# Fitting a nanobody to the helical face of a PIN domain

A methionine sits on one helix of this site, its greasy side chain flanked by a lysine and a glutamate. Nearby lie a second helix with mixed charges, a tyrosine and polar loops leading into strands. This surface belongs to a PIN domain-containing protein from Campylobacterota, and the binder was a nanobody (VHH).

Target sequence: MVIDTDTMSYYLRGVESVKEHFIKHQNELASTTINYAEIIYGLTKRDNKKYLPKVEMIFENIKIYDFDKKSATVFATLKVEMQTKGIIVADMDLMIASIAIANGEKIISNNIKHFSKIEKLDVESWVRNV

Starting nanobody: QVQLVESGGGLVQAGGTLKLSCAASGSISSFSSLAWYRQAPGKQRELVASILRNGDTYYADSVKGRFTISKDNAENTLYLRMNSLKPEDTAVYYCKAFWRRGDYKATYWGQGTQVTVSS

Every structure and binding verdict here came from computation, with nothing measured at the bench. Residues are numbered sequentially along each chain, without an antibody numbering scheme.

At the start, the nanobody's CDR1 touched target N27 and N61. Its CDR2 spanned target Y11, the K19–Q26 stretch, M57 and E60, while CDR3 lay mainly along target E60–K63. Each design was built on and compared with the best so far, called the parent.

## 1. S32F/N54D

S32F/N54D was predicted to be advantageous. In CDR1, S32 had hydrogen-bonded to target N61. The phenylalanine gave up that bond but packed against target F22, Q26, L29, M57 and N61, plausibly burying nonpolar surface that serine could not reach.

In CDR2, N54 had only grazed target Y11 and M57, whereas the negatively charged D54 formed a salt bridge with target K54 and rested on M57. Binder S33 also switched its hydrogen bond from target N27 to Q26. Either change could have supplied the gain, and both were carried into the new parent.

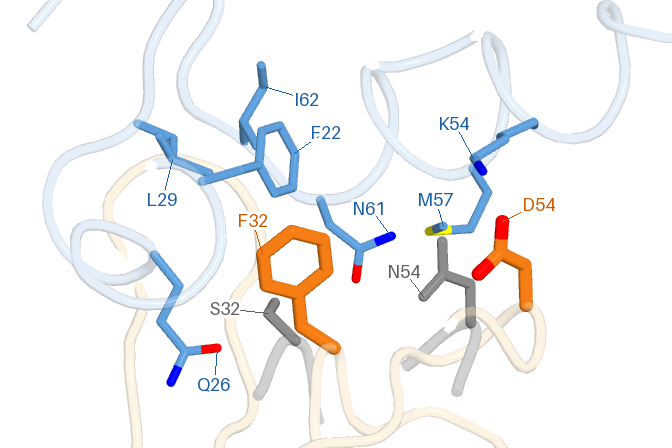
S32F/N54D beside target F22, Q26, L29, K54, M57, N61 and I62, with old side chains in gray, new ones in orange and target residues in blue. Here and below, any dashes link polar atoms that lie close in one sampled model; the text follows the consensus of the predictions, so the two can differ.

## 2. D54F/K105Y

D54F/K105Y was predicted to be strongly damaging. Binder F54 packed against target Y11, K54, M57 and I58 but could not keep the salt bridge. In CDR3, Y105 leaned on target N27, where the lysine had hydrogen-bonded to the backbone. The salt bridges from binder R53 to target E60 and from binder D56 to target K19 also disappeared. The added packing apparently did not repay these polar losses.

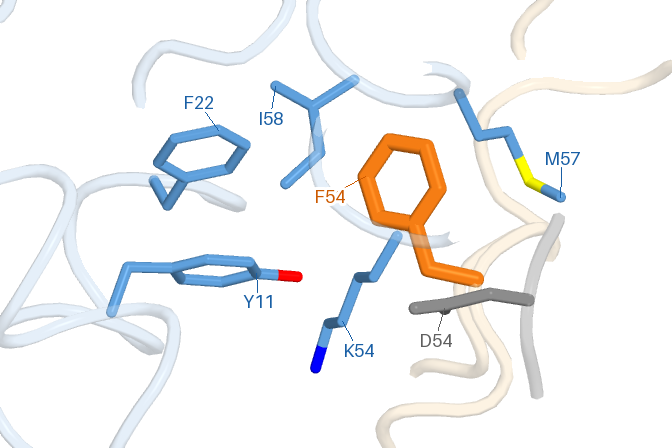
D54F with target Y11, F22, K54, M57 and I58.

## 3. S33Y/D54S

The prediction for S33Y/D54S was severe damage. The complex could not be modelled reliably, leaving only the parent's contacts to reason from. Binder S33 had hydrogen-bonded to target Q26, and a tyrosine may have been too bulky for that spot. Serine at binder position 54 removed the charge that had paired with target K54.

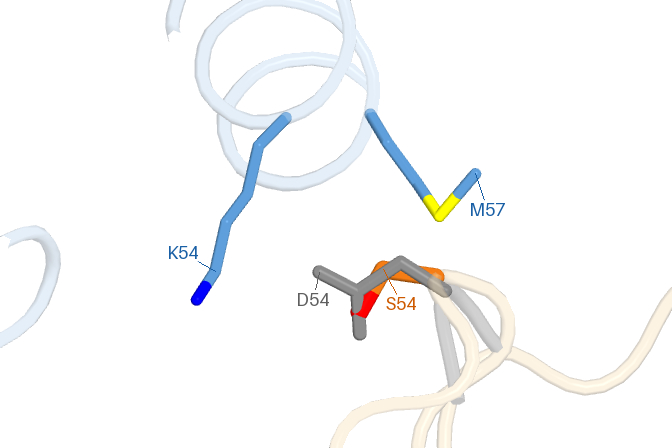
D54S with target K54 and M57.

## 4. L52P/D103E

L52P/D103E was predicted to be highly damaging. L52 in CDR2 had packed on target I23, but proline only brushed target Y11. In CDR3, E103 preserved the aspartate's packing and salt bridge with target K63.

Suspicion therefore fell on the proline, whose ring restricts the backbone and may have reshaped CDR2. Consistent with that, neighboring binder residues R53 and D54 lost their salt bridges to target E60 and K54.

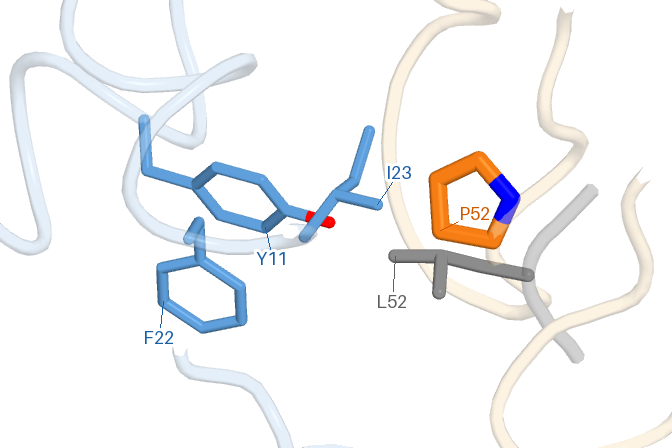
L52P with target Y11, F22 and I23.

## 5. Y58E/R100Y

Heavy damage was predicted for Y58E/R100Y, which yielded no trustworthy arrangement of the two proteins. In the parent, Y58 of CDR2 had hydrogen-bonded to target E20 and packed on E20 and I23. A glutamate there would bring like charges together.

R100 of CDR3 had hydrogen-bonded to the target backbone at Q26, N27, L29 and N61. Arginine's guanidinium group can donate to several carbonyl oxygens at once, which tyrosine's hydroxyl cannot match. Either loss could have mattered.

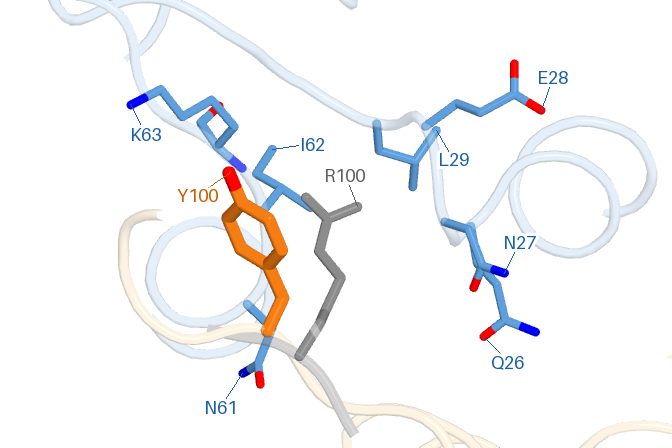
R100Y with target Q26–L29 and N61–K63.

## 6. R101V/D103G

R101V/D103G was predicted to be damaging. Binder R101 had lain against target E60 and N61, and D103 had formed a salt bridge with target K63. Neither replacement kept a stable contact. Binder R100 was now close to target K63, so removing the aspartate may have both broken an attraction and left positive charges unbalanced.

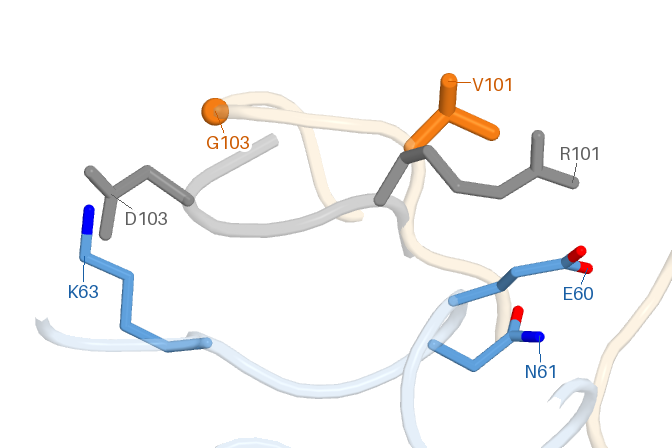
R101V/D103G with target E60, N61 and K63.

## 7. R100Q/G102A

R100Q/G102A also had a damaging predicted effect. Binder Q100 still packed on target N61 and I62, but the shorter, neutral side chain made none of the arginine's backbone hydrogen bonds. The main chain of binder G102 had hydrogen-bonded to that of target N61, and alanine lost this link, perhaps because the loop shifted. Both changes thus loosened CDR3's modelled hold on the target backbone.

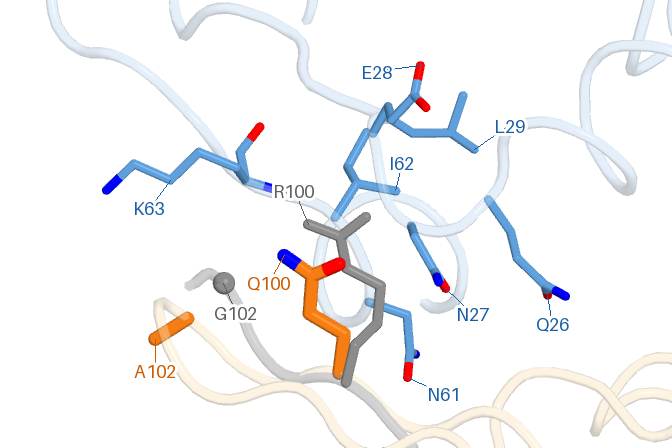
R100Q/G102A with target Q26–L29 and N61–K63.

## 8. R100H/R101Y

For R100H/R101Y, the predicted effect was damaging. Like glutamine, histidine at binder position 100 retained packing on target N61 and I62 without the backbone hydrogen bonds. Binder Y101 did not maintain the arginine's contact with target E60 and N61. Occupying the space at position 100 seemed insufficient without arginine's reach and hydrogen-bond donors.

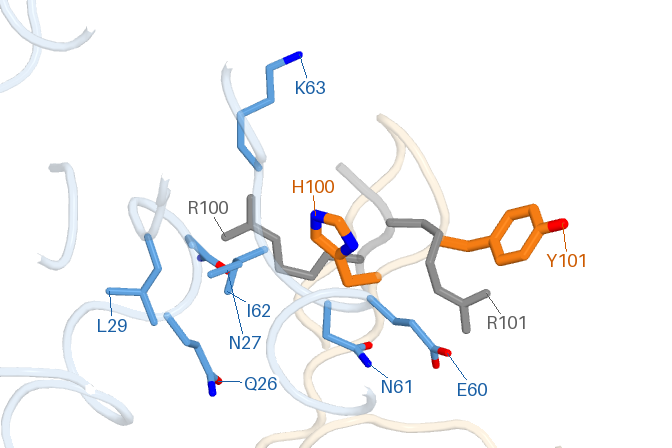
R100H/R101Y with target Q26, N27, L29 and E60–K63.

## 9. Y58P/F98N

Y58P/F98N was predicted to be severely damaging. No dependable model of the complex emerged. Proline removed the ring and hydroxyl that binder Y58 had presented to target E20 and I23, and it may have distorted the backbone too. In CDR3, F98 had covered target Q26 and N27 with a flat face that a small asparagine would struggle to replace.

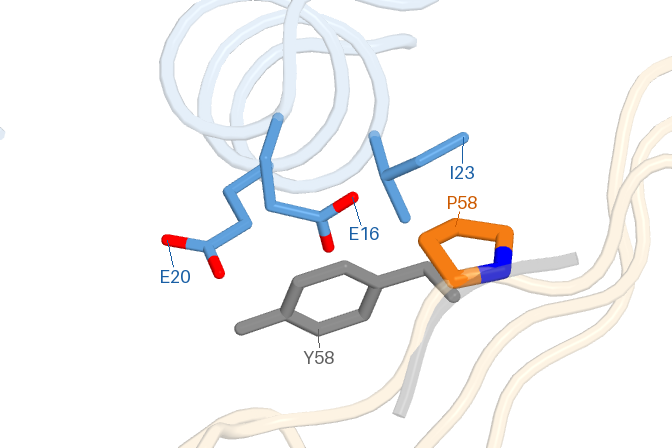
Y58P with target E16, E20 and I23.

## 10. R100Q/K105H

Pairing R100Q with K105H was predicted to be damaging. Binder Q100 again lacked the backbone hydrogen bonds and now packed only on target N61. Binder H105 scarcely reached target N27, whose backbone the lysine had bonded. The recurrence of R100Q in a poorer design pointed toward the arginine, although it was never changed alone.

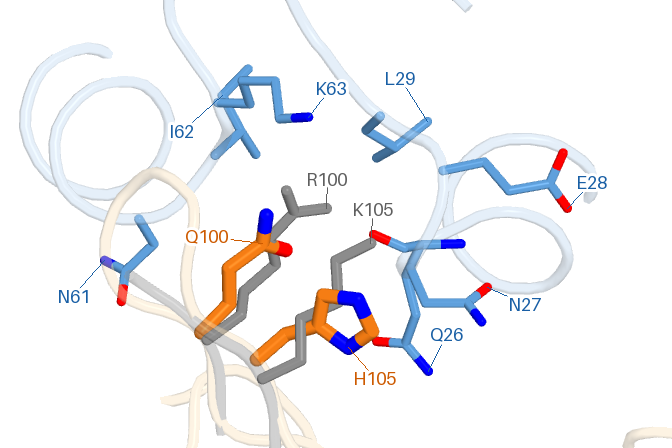
R100Q/K105H with target Q26–L29 and N61–K63.

## 11. R101V/K105L

R101V/K105L was predicted to be tolerated, about level with the parent, which stayed in place. Binder V101 lost contact with target E60 and N61, and L105 gave up the hydrogen bond to target N27. New packing from binder L47 and S50 on target I23, and from binder L52 on target M57, may have compensated.

R101 and K105 thus looked dispensable, making D103G the likelier cause in design 6 and R100Q in design 10. Binder F32 lost contact with target Q26 and L29 here as in those designs, so that shift alone did not explain their decline.

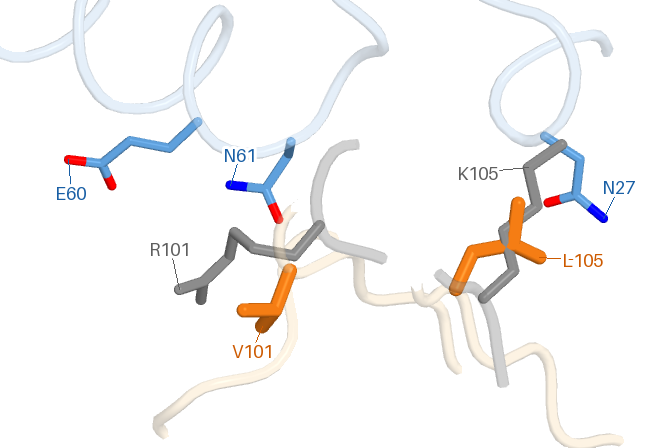
R101V/K105L with target N27, E60 and N61.

## 12. Y58M/G102M

Y58M/G102M was predicted to be very damaging. Binder M58 still packed on target E20 and I23 but lacked the tyrosine's hydrogen bond to E20, and the binder's D61 came near that same negative charge. Binder M102 kept the main-chain bond to target N61, showing that this link did not strictly require glycine. Poorer accommodation of E20 may have contributed, but these modest contact differences did not fully explain so large a drop.

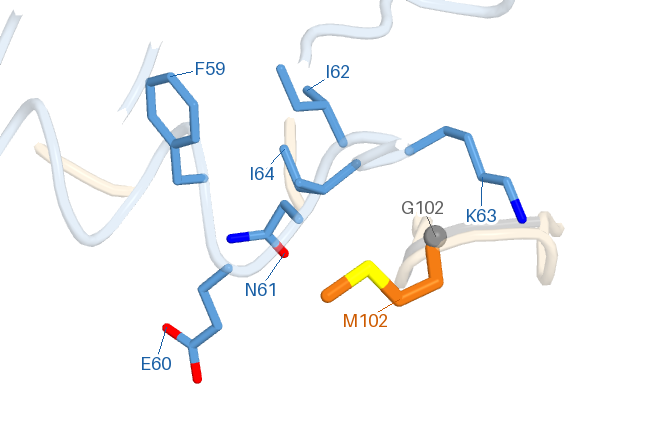
G102M with target F59–I64.

## 13. F32S/R53I

The predicted effect of F32S/R53I was strongly damaging. The nanobody could not be placed with confidence. Returning binder position 32 to serine removed the ring that had lain against target F22, Q26, L29, M57 and N61. In CDR2, R53 had packed on target M57, formed a salt bridge with E60 and hydrogen-bonded to N61, and isoleucine could offer neither polar interaction. This design alone could not separate the two losses.

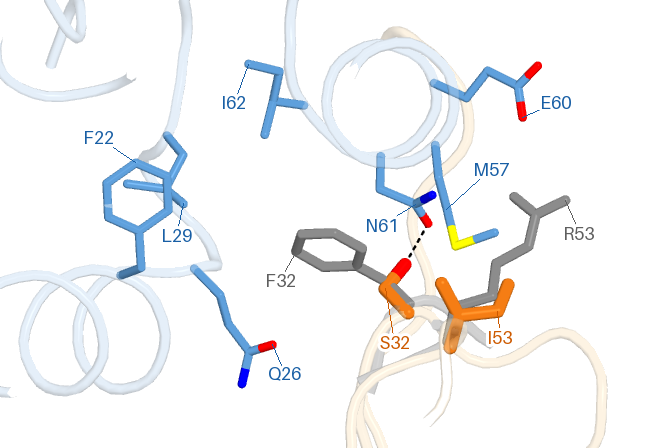
F32S/R53I with target F22, Q26, L29, M57 and E60–I62.

## 14. R53I/D54Q

R53I/D54Q was predicted to be advantageous. Binder I53 gave up the polar contacts with target E60 and N61 but kept packing on M57, a natural partner for a hydrocarbon side chain. Binder Q54 traded the salt bridge with target K54 for a hydrogen bond to target Y11 and packing on both residues, plausibly thanks to its longer reach.

Elsewhere, binder L52 gained contact with target Y11, and binder F32 left target F22 and M57 while gaining I62. Both changes entered the new parent, with the credit shared. Since R53I could appear in an improved design, F32S became the main suspect in design 13.

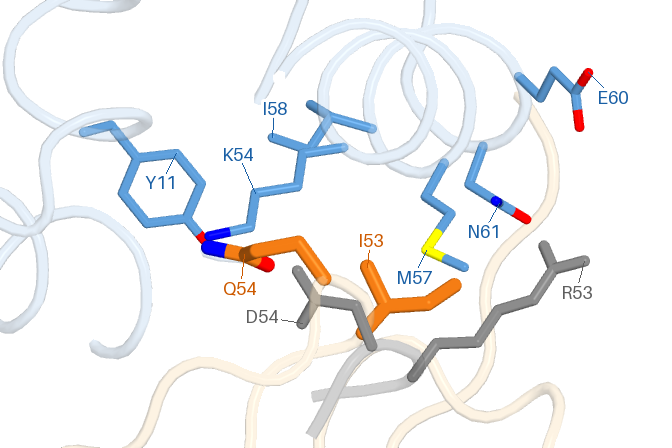
R53I/D54Q with target Y11, K54, M57, I58, E60 and N61.

## 15. L52M/R100E

L52M/R100E was predicted to be severely damaging. Its binding geometry remained unresolved. In the parent, binder L52 had packed among target Y11, K19 and I23, where an unbranched methionine might fit differently. R100E offered the clearer chemical explanation, since it replaced hydrogen-bond donors with a negative charge facing the backbone carbonyls of target Q26, L29 and N61.

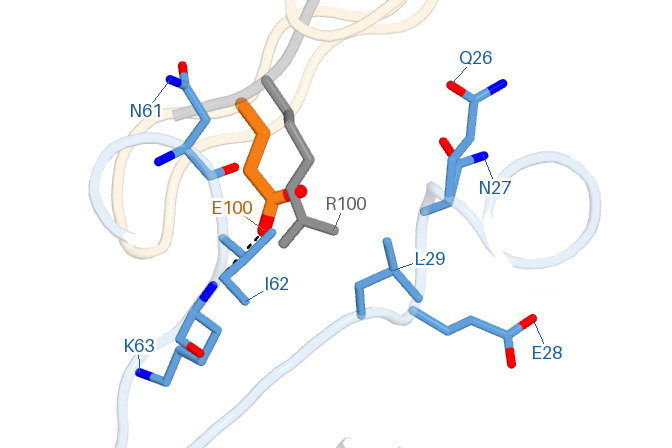
R100E with target Q26–L29 and N61–K63.

## 16. I53L/Y58A

Major damage was predicted for I53L/Y58A. Binder L53 packed on target M57 as isoleucine had. Binder A58, however, lost the hydrogen bond and packing with target E20 and hardly reached I23, making it the likelier cause. New salt bridges from binder D56 to target K54 and from binder K64 to target E20 did not rescue the design.

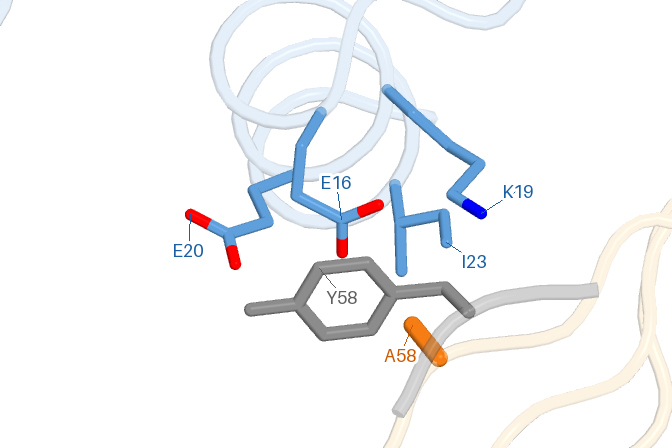
Y58A with target E16, K19, E20 and I23.

## What the target wants from a binder

Design 14 was the best overall, carrying S32F/R53I/N54Q relative to the start. It was predicted to be far better than the starting nanobody, and its interface was modelled with confidence.

Final nanobody: QVQLVESGGGLVQAGGTLKLSCAASGSISSFFSLAWYRQAPGKQRELVASILIQGDTYYADSVKGRFTISKDNAENTLYLRMNSLKPEDTAVYYCKAFWRRGDYKATYWGQGTQVTVSS

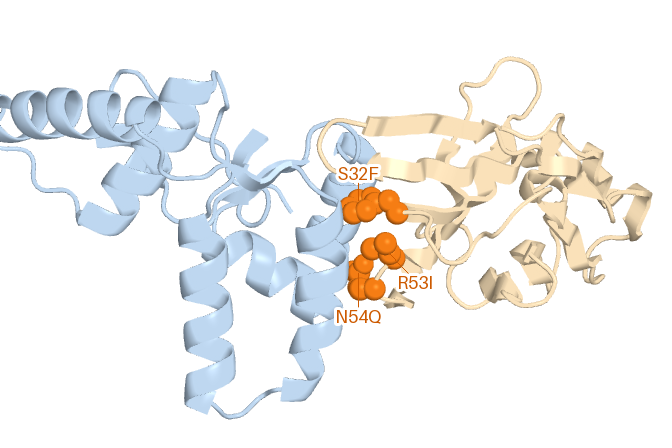
The whole final complex, with the target in pale blue, the binder in pale orange and side chains that differ from the start as orange spheres.

Because changes came in pairs, preferences at individual positions remain inferences. The predictions most consistently favored arginine at binder position 100, donating hydrogen bonds to the target backbone at Q26, L29 and N61, and tyrosine at binder position 58, covering target I23 while bonding to E20. Every design that replaced either fared worse.

They also favored an aromatic ring at binder position 32 against target Q26, L29, N61 and I62, beside a small polar residue at 33. In CDR2, the preferred combination was leucine at 52 near target I23, isoleucine at 53 on target M57 and glutamine at 54 reaching target Y11, with D56 paired to target K19. In CDR3, it retained F98 over target Q26 and N27, the G102 main-chain bond to target N61 and an acid at 103 facing target K63. Binder positions 101 and 105 appeared more permissive.

The predictions argued against proline in CDR2, acids facing target E20 or the backbone carbonyls, and bulky rings at binder positions 33 and 54. Extra packing or salt bridges did not guarantee improvement, and the favored design combined nonpolar contacts with well-placed hydrogen bonds.